The target is thiamine-phosphate synthase from Chloroflexota.

Target sequence: MKIQGIYLIIDPTLTNNRSIFDIASWALSGGVSVIQYRDKISDRSEFLENSFQLKEICDSAEIPFIVNDAVDVALLTNSYGVHLGQSDLPIDYARQILSSDQIVGLSNDGMEQAKESEHKGSDYVAVGAVFPTRSLGKSSRIPVGLKKLEQIVNRMLIPVVAIGGISEDNLYDVRKTGVASACIVSDITLSESPENKVKNLRKIWFDY

Starting nanobody, numbered sequentially along the chain: EVQLVESGGGLVQAGGSLRLSCVASGIGFSLDDMAWYRQPPGNERDWVATIVRSSILYADSVKGRFTVSRDNAKNTLYLQMNSLEPEDTATYYCWDIYDEIWGQGTLVTVSS

In silico complex, binder last:
Amino acid sequence: MKIQGIYLIIDPTLTNNRSIFDIASWALSGGVSVIQYRDKISDRSEFLENSFQLKEICDSAEIPFIVNDAVDVALLTNSYGVHLGQSDLPIDYARQILSSDQIVGLSNDGMEQAKESEHKGSDYVAVGAVFPTRSLGKSSRIPVGLKKLEQIVNRMLIPVVAIGGISEDNLYDVRKTGVASACIVSDITLSESPENKVKNLRKIWFDY
Amino acid sequence: EVQLVESGGGLVQAGGSLRLSCVASGIGFSLDDMAWYRQPPGNERDWVATIVRSSILYADSVKGRFTVSRDNAKNTLYLQMNSLEPEDTATYYCWDIYDEIWGQGTLVTVSS
Repeated sequence: MKIQGIYLIIDPTLTNNRSIFDIASWALSGGVSVIQYRDKISDRSEFLENSFQLKEICDSAEIPFIVNDAVDVALLTNSYGVHLGQSDLPIDYARQILSSDQIVGLSNDGMEQAKESEHKGSDYVAVGAVFPTRSLGKSSRIPVGLKKLEQIVNRMLIPVVAIGGISEDNLYDVRKTGVASACIVSDITLSESPENKVKNLRKIWFDY
Repeated sequence: EVQLVESGGGLVQAGGSLRLSCVASGIGFSLDDMAWYRQPPGNERDWVATIVRSSILYADSVKGRFTVSRDNAKNTLYLQMNSLEPEDTATYYCWDIYDEIWGQGTLVTVSS
């Protein structure tokens, strides 16, 4: 299994009043390639319970399920892997907890972080924000941009996942940089039809 | 290396308009990934707008009044500023996101 294609993050604050499980099922029916669960509001017990259900949905479709931040939840659910930010548990310690076949992805906002993540043995690097967006945190007013993203792709020997401000309108430009995967959140999760949105995104991604 | 030169600043009455230019020169430059900042007198530099390809984001304080555009044939980034207010008084800078290079700035003074 690989980190490639359309990568969705499901976030309970970005559902347009629909369940995270329905959004996951609709996105999978549309052909999404990877699902990450990111939940900054639920307690750990609820996060664990939701993670088991999302993993079951993803397993039935044979799609990688990634847990955000919570290395213990990733271990307990036997997810495909965990995604960590720069302020989360360092990758060396995450590796001591995880099963040897679980992958680790790391967040990066530039070339130097991406090089360090690769050096530390990350399985993939997420690079963002690519485009201007308010949804990537309070200090993301200067995005990475397409030129830097392309240079990072050319340097990295591991998969690069682009994230931040990606939508149907700009996915073609992201695809042209040579990233392995594009991470898309609100363009899918707030769509009236997440299934049809993913189908359109896949057409752009695979037809180019 | 890339050099950025801003121009078009000046004195304008409240409610007026100005268009700032940022001319880029140098080997290997591209206007795809650019930003505008401003520094009010005696204050820190504030973000105004960012453009990556056709994706543009504006600060809340200028949204609806300012428009970013570019002319690749002239290697020029523009900031069209309409409905100017005294609070818009600042030195305006363009920023090349990739090369991490500032221009020298152009002063805009909005009088009441």

Every structure and every change in binding described here is a computed prediction, not a measurement.

The first mutant combines Ile56Lys in the binder's CDR2 with Ile97Leu in CDR3. Ile56 only grazes target Pro132, and Ile97 lightly brushes Ile142, Pro143, Val144 and Lys148. The mutant's predicted binding parallels that of the starting design, which remains the current lead. Lys56 finds no stable partner, while Leu97 packs against Pro143 and Gly145. Elsewhere, binder Asp60 loses its salt bridge to target Arg134, so gains and losses may cancel.

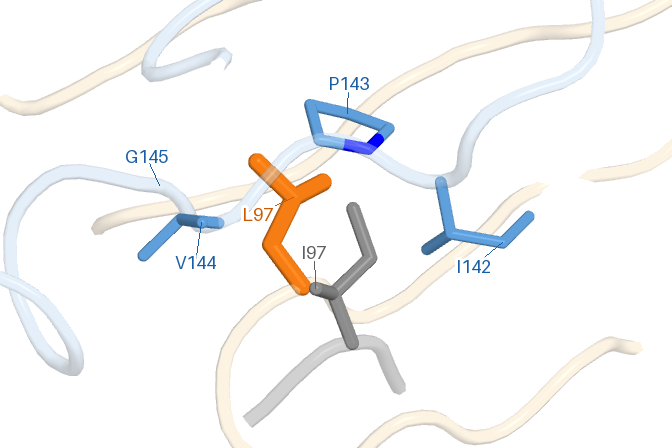
Ile97Leu beside target Ile142, Pro143, Val144 and Gly145, with the old side chain gray, the new one orange and the target's residues blue. In every panel, a dashed line is a polar contact in that particular model; some don't hold up in repeat predictions, and the text doesn't count them.

Val52Ile adds a methyl group to a CDR2 residue that rests on target Phe131, Pro132, Pro143, Gly145 and Leu146. With this replacement the predicted interaction is reinforced, and the mutant becomes the current lead. Ile52 keeps these neighbors except Pro132, and binder Trp95 now packs against target Ile142. The slightly larger branched side chain probably fills this nonpolar patch more snugly.

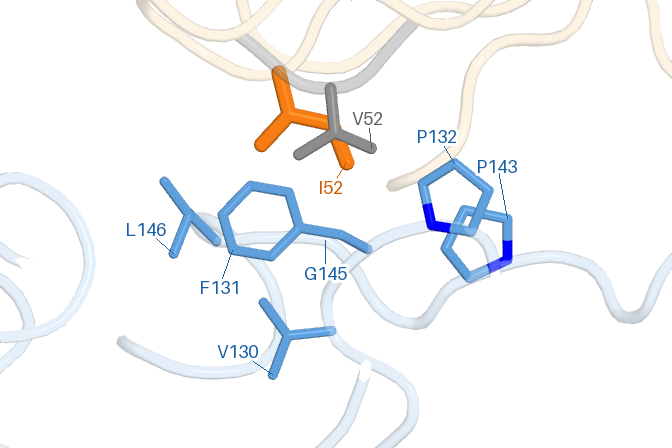
Val52Ile among target Val130, Phe131, Pro132, Pro143, Gly145 and Leu146.

Ser55Trp puts a large ring in place of a small CDR2 residue that touches target Phe131. The modelled grip is about as tight as before, and the replacement is not kept. Trp55 reaches beyond Phe131 to Pro132, Asp169 and Asn170, but binder Ile52 loses contact with Pro143. New surface at one position may be paid for at another.

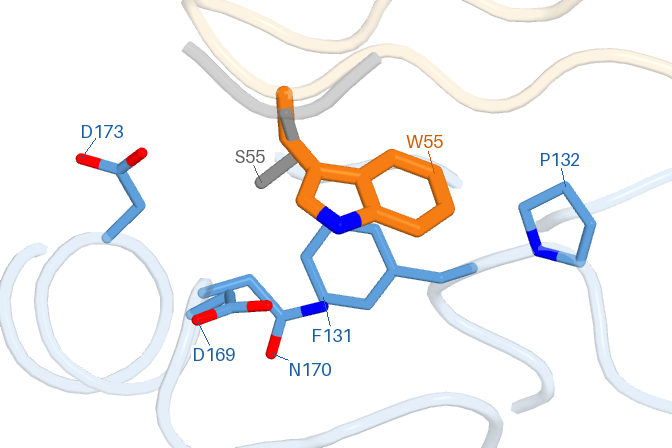
Ser55Trp with target Phe131, Pro132, Asp169, Asn170 and Asp173.

Asp33Gly removes a CDR1 side chain that lies against target Gly145 and hydrogen-bonds to the backbone of Leu146 and Lys147. The predicted verdict on binding is strongly unfavorable, and no reliable complex emerges. Leu146 and Lys147 begin a helix, where backbone NH groups lack partners within the helix and readily pair with a carboxylate. Glycine cannot supply one, which probably costs the binder an anchor.

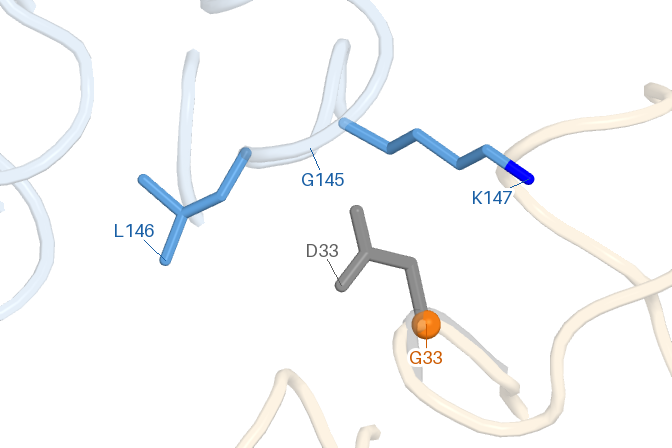
Asp33Gly, laid onto the earlier design's pose, with target Gly145, Leu146 and Lys147.

The next mutant pairs Asp33Thr, at the same helix end, with Tyr98Leu in CDR3, where the tyrosine lies along target Lys147, Lys148 and Gln151. Its predicted binding falls far below the current lead's, and its placement on the target is uncertain. Threonine lacks the aspartate's charge and leucine lacks the tyrosine's flat face. Either loss could be responsible.

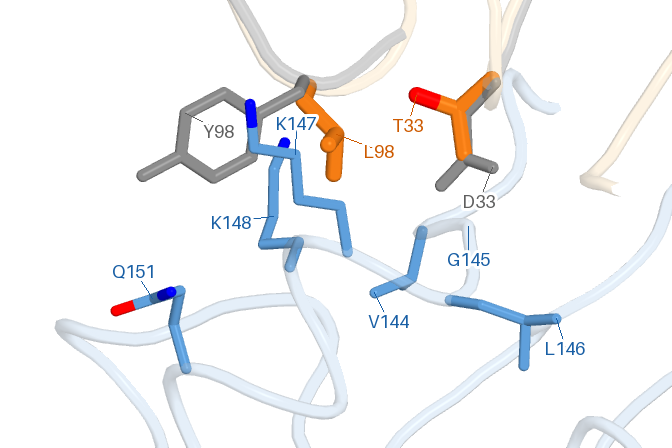
Tyr98Leu and Asp33Thr, laid onto the earlier design's pose, with target Val144 through Lys148 and Gln151.

Asp33Leu and Ile52Tyr alter both the residue bonded to the target backbone and the one nestled among Phe131, Pro143, Gly145 and Leu146. The modelled interaction is severely undermined, leaving no dependable pose. Leucine is close to aspartate in shape but cannot accept a hydrogen bond, and tyrosine may be too large for the space isoleucine occupies. Their effects cannot be separated here.

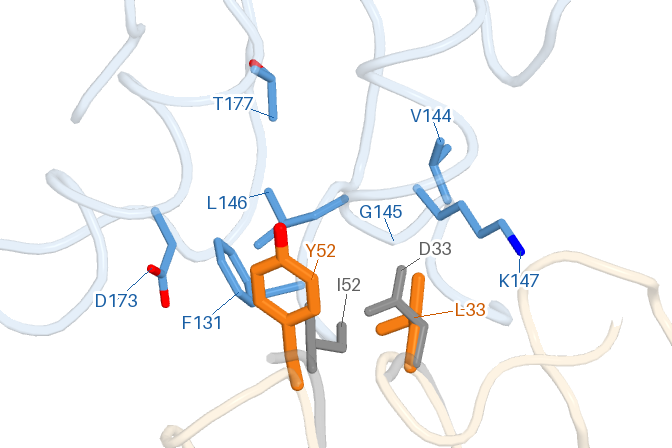
Ile52Tyr and Asp33Leu, laid onto the earlier design's pose, near target Phe131, Gly145, Leu146, Lys147 and Asp173.

Ser55Met places a flexible, nonpolar chain where serine meets target Phe131. The predicted grip is far looser, and the binder has no trustworthy position. Size alone is an unlikely cause, since the larger tryptophan is tolerated. The contacts do not explain this result.

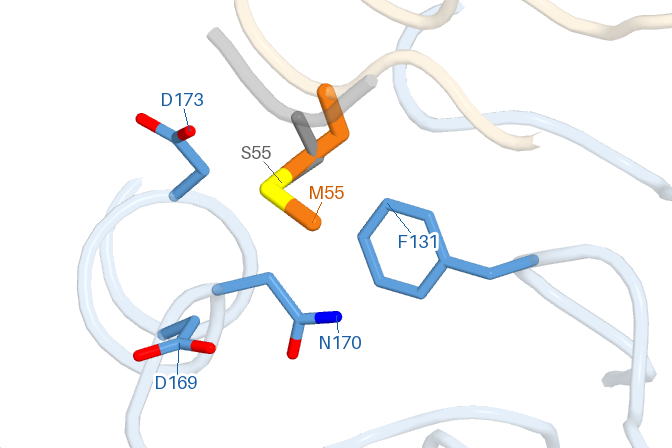
Ser55Met with target Phe131, Asp169, Asn170 and Asp173.

Asp33Glu lengthens the acid that bonds to the backbone of target Leu146 and Lys147, and Ser55Asp adds another acid beside Phe131. For this pair, the computed verdict is heavily unfavorable, with no convincing complex. Asp55 might be repelled by the nearby target residues Asp169 and Asp173, but this mutant alone cannot show which replacement is at fault.

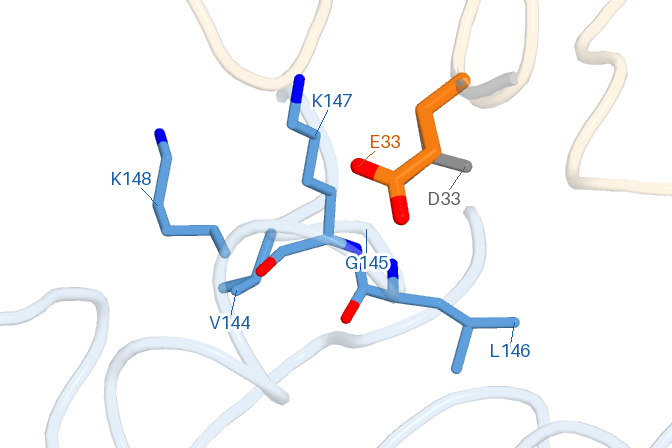
Asp33Glu, laid onto the earlier design's pose, with target Val144 through Lys148.

Ser30Asn changes a CDR1 residue that just skims target Lys147, while Tyr98Asn removes the ring lying on Lys147, Lys148 and Gln151. In prediction, the mutant underperforms the current lead by a wide margin and cannot be placed reliably. The tyrosine makes the more substantial contact, so its loss is the natural suspect, although Asn30 may contribute.

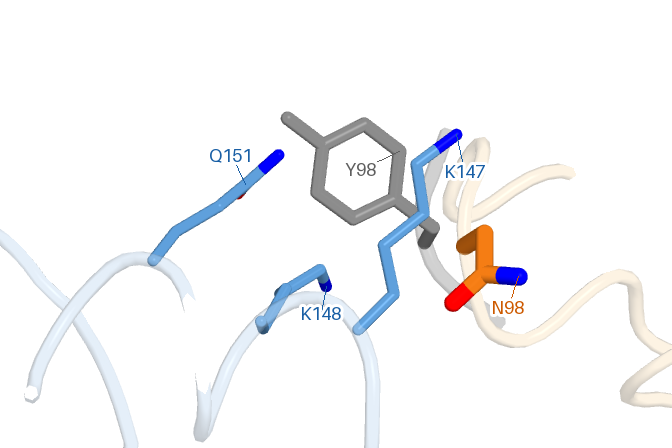
Tyr98Asn with target Lys147, Lys148 and Gln151.

Arg53Gly is combined with Tyr98Phe. In the current lead, Arg53 of CDR2 packs against target Leu146 and forms a salt bridge with Glu150, and Tyr98 covers Lys147, Lys148 and Gln151. The predicted interaction is plainly weakened, and neither replacement is kept. Phe98 preserves the tyrosine's packing, whereas Gly53 has no salt bridge and only faint contact with Leu146 and Asp173. This points to the missing arginine as the likelier cause.

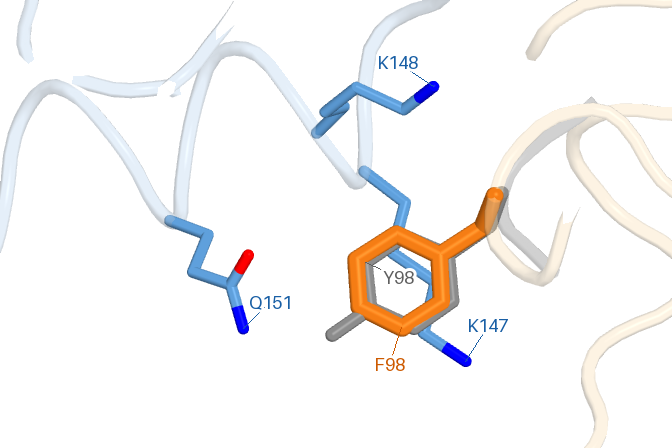
Tyr98Phe with target Lys147, Lys148 and Gln151.

Trp95Arg replaces the CDR3 ring that rests against target Ile142. The computed grip is much looser, and no credible pose remains. An isoleucine offers nothing to satisfy a charged guanidinium group, so arginine is probably a poor substitute for a broad nonpolar surface here.

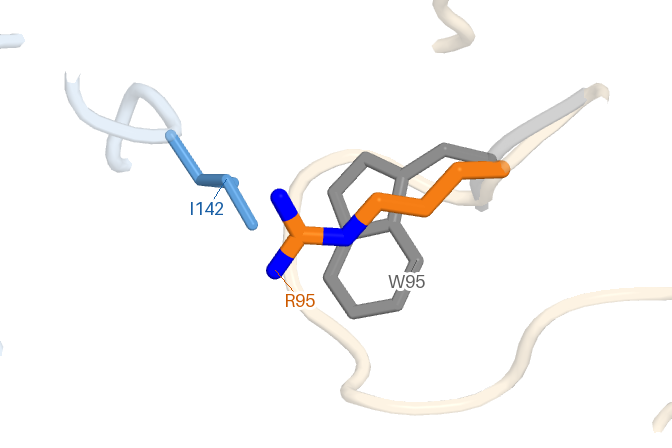
Trp95Arg, laid onto the earlier design's pose, with target Ile142.

Tyr98Asn is now made alone, again at the ring covering target Lys147, Lys148 and Gln151. The predicted verdict is sharply unfavorable, and the binding arrangement is unresolved. This replacement is therefore enough to account for the earlier result with Ser30Asn. The hydrocarbon stems of lysine and glutamine pack well against an aromatic face, which a short amide presumably cannot imitate.

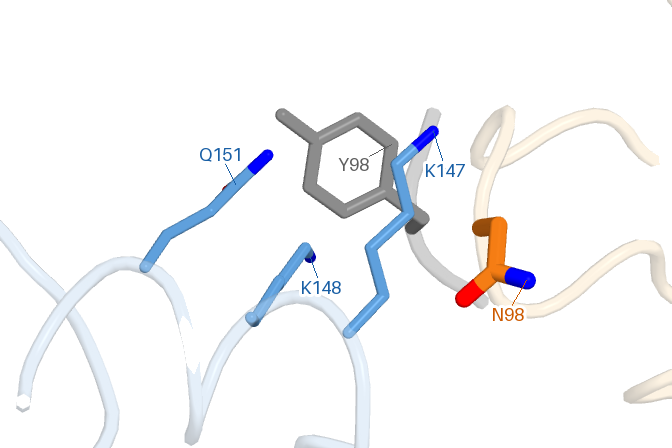
Tyr98Asn as a single replacement, with target Lys147, Lys148 and Gln151.

Ile97Thr keeps a branched side chain but makes it smaller and polar, at a position that touches target Pro143 in the current lead. The mutant's expected binding trails far behind, with no well-defined complex. Since the mutant carrying leucine here held its ground, the position seems to need nonpolar bulk more than one exact shape.

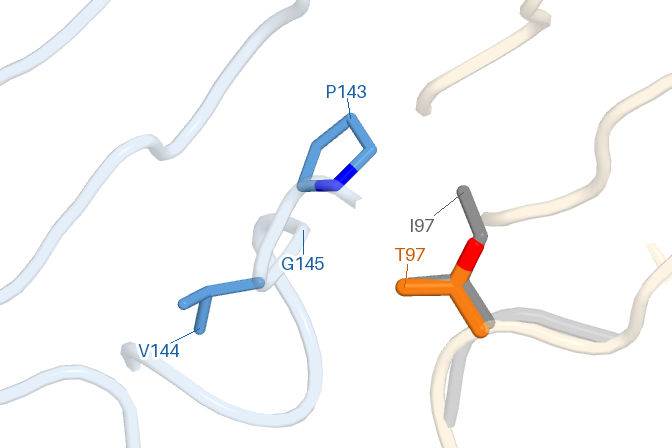
Ile97Thr with target Pro143, Val144 and Gly145.

Ser30Arg introduces a long, basic side chain where serine lightly meets target Lys147. The replacement greatly undermines the predicted interaction and leaves the pose in doubt. Repulsion from the lysine or crowding within CDR1 could be the reason, but the serine's faint contact does not by itself explain so large an effect.

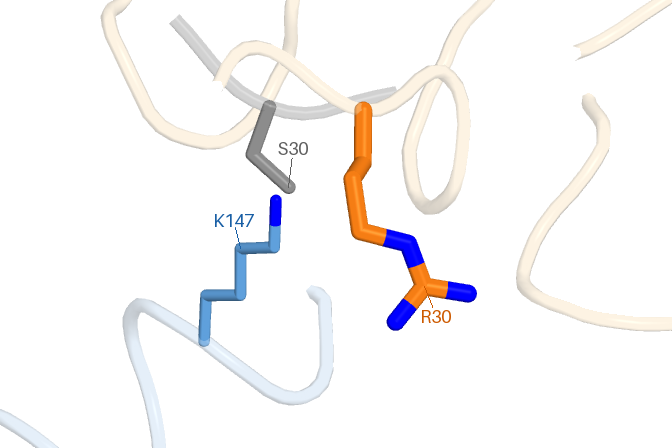
Ser30Arg with target Lys147.

Asp33Glu and Tyr98Phe are next made together, changing the acid bonded to the backbone of target Leu146 and Lys147 and the ring on Lys147, Lys148 and Gln151. The modelled grip is tighter than before, and this mutant becomes the current lead, retaining Ile52. Glu33 keeps the backbone hydrogen bonds and extends its packing from Gly145 to Leu146 and Lys147, while Phe98 holds the same contacts as tyrosine. Binder Ser30 gains a hydrogen bond to Lys147, although Ile52 loses Pro143 and Arg53 loses its salt bridge to Glu150.

The longer acid may fit the helix end better, but neither replacement is tested alone, so the credit is shared. Their success together does suggest that Ser55Asp and Arg53Gly were the damaging partners in the earlier pairs.

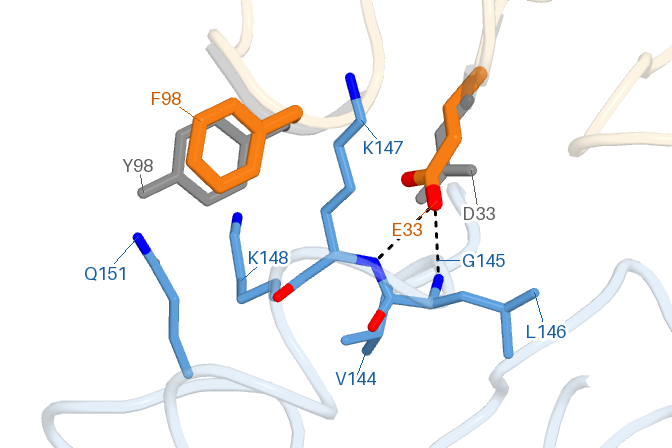
Asp33Glu and Tyr98Phe with target Val144 through Lys148 and Gln151.

Leu57His puts a polar ring at a CDR2 position that contacts target Pro132. The predicted verdict is neutral, so leucine stays. His57 touches both Phe131 and Pro132, and binder Ser55 gains a hydrogen bond to Asn170, but binder Trp102 loses its contact with Ile142. These changes appear to balance.

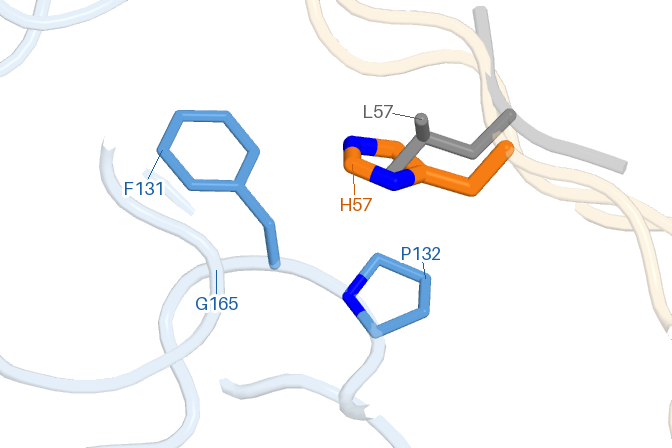
Leu57His with target Phe131, Pro132 and Gly165.

Thr50Val exchanges a hydroxyl for a methyl group in a CDR2 residue that sits against target Pro132. The mutant's predicted binding outperforms the current lead's, and the replacement is kept. Val50 still packs on Pro132, binder Ile52 regains Pro143 and Gly145, and Arg53 recovers its salt bridge to Glu150, though Ser30 loses its hydrogen bond to Lys147. Valine has nearly the shape of threonine, and its wholly nonpolar surface probably suits the proline ring better and helps the neighboring residues settle.

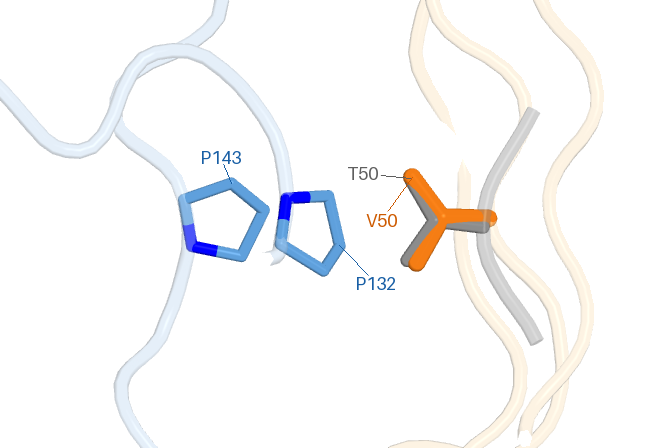
Thr50Val with target Pro132 and Pro143.

This mutant is the best design overall, carrying Asp33Glu, Thr50Val, Val52Ile and Tyr98Phe. It is predicted to bind far better than the starting nanobody, and its interface is modelled with confidence.

Final sequence: EVQLVESGGGLVQAGGSLRLSCVASGIGFSLDEMAWYRQPPGNERDWVAVIIRSSILYADSVKGRFTVSRDNAKNTLYLQMNSLEPEDTATYYCWDIFDEIWGQGTLVTVSS

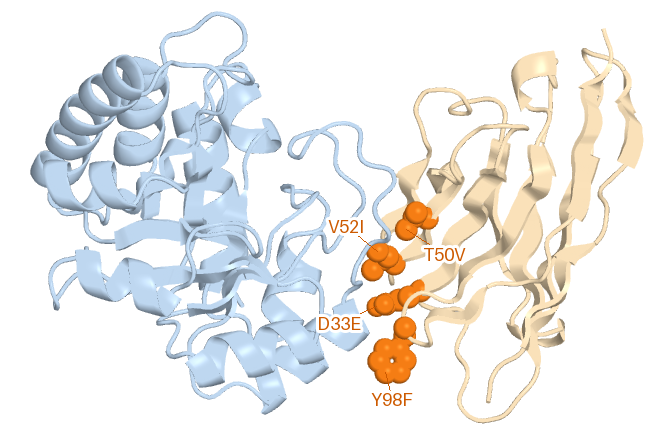
The final complex, with the target pale blue, the binder pale orange and the side chains that differ from the start as orange spheres.

For this target, the predictions favor a binder that joins a polar anchor to close nonpolar packing. The anchor is an acid at binder position 33, glutamate in the best design, facing the backbone of target Leu146 and Lys147. Beside it, an aromatic ring at 98 covers Lys147, Lys148 and Gln151, and needs no hydroxyl. The target's loops call for nonpolar partners: valine at 50 against Pro132, isoleucine at 52 among Phe131, Pro143, Gly145 and Leu146, tryptophan at 95 together with framework Tyr37 against Ile142, and an aliphatic residue at 97 against Pro143. Around these, the final model pairs binder Arg53 with target Glu150, Asp60 with Arg134 and Glu100 with Lys148, and Ser54 hydrogen-bonds to Asp173.

The predictions argue against removing the acid at 33 or the ring at 98, and against arginine at 30 or 95, threonine at 97 and methionine at 55. Aspartate at 55, glycine at 53 and tyrosine at 52 are also suspect, although each appears only alongside another replacement. Larger rings at 55 and 57 add contacts without improving predicted binding, and the gains come from small adjustments to side chains already facing suitable partners.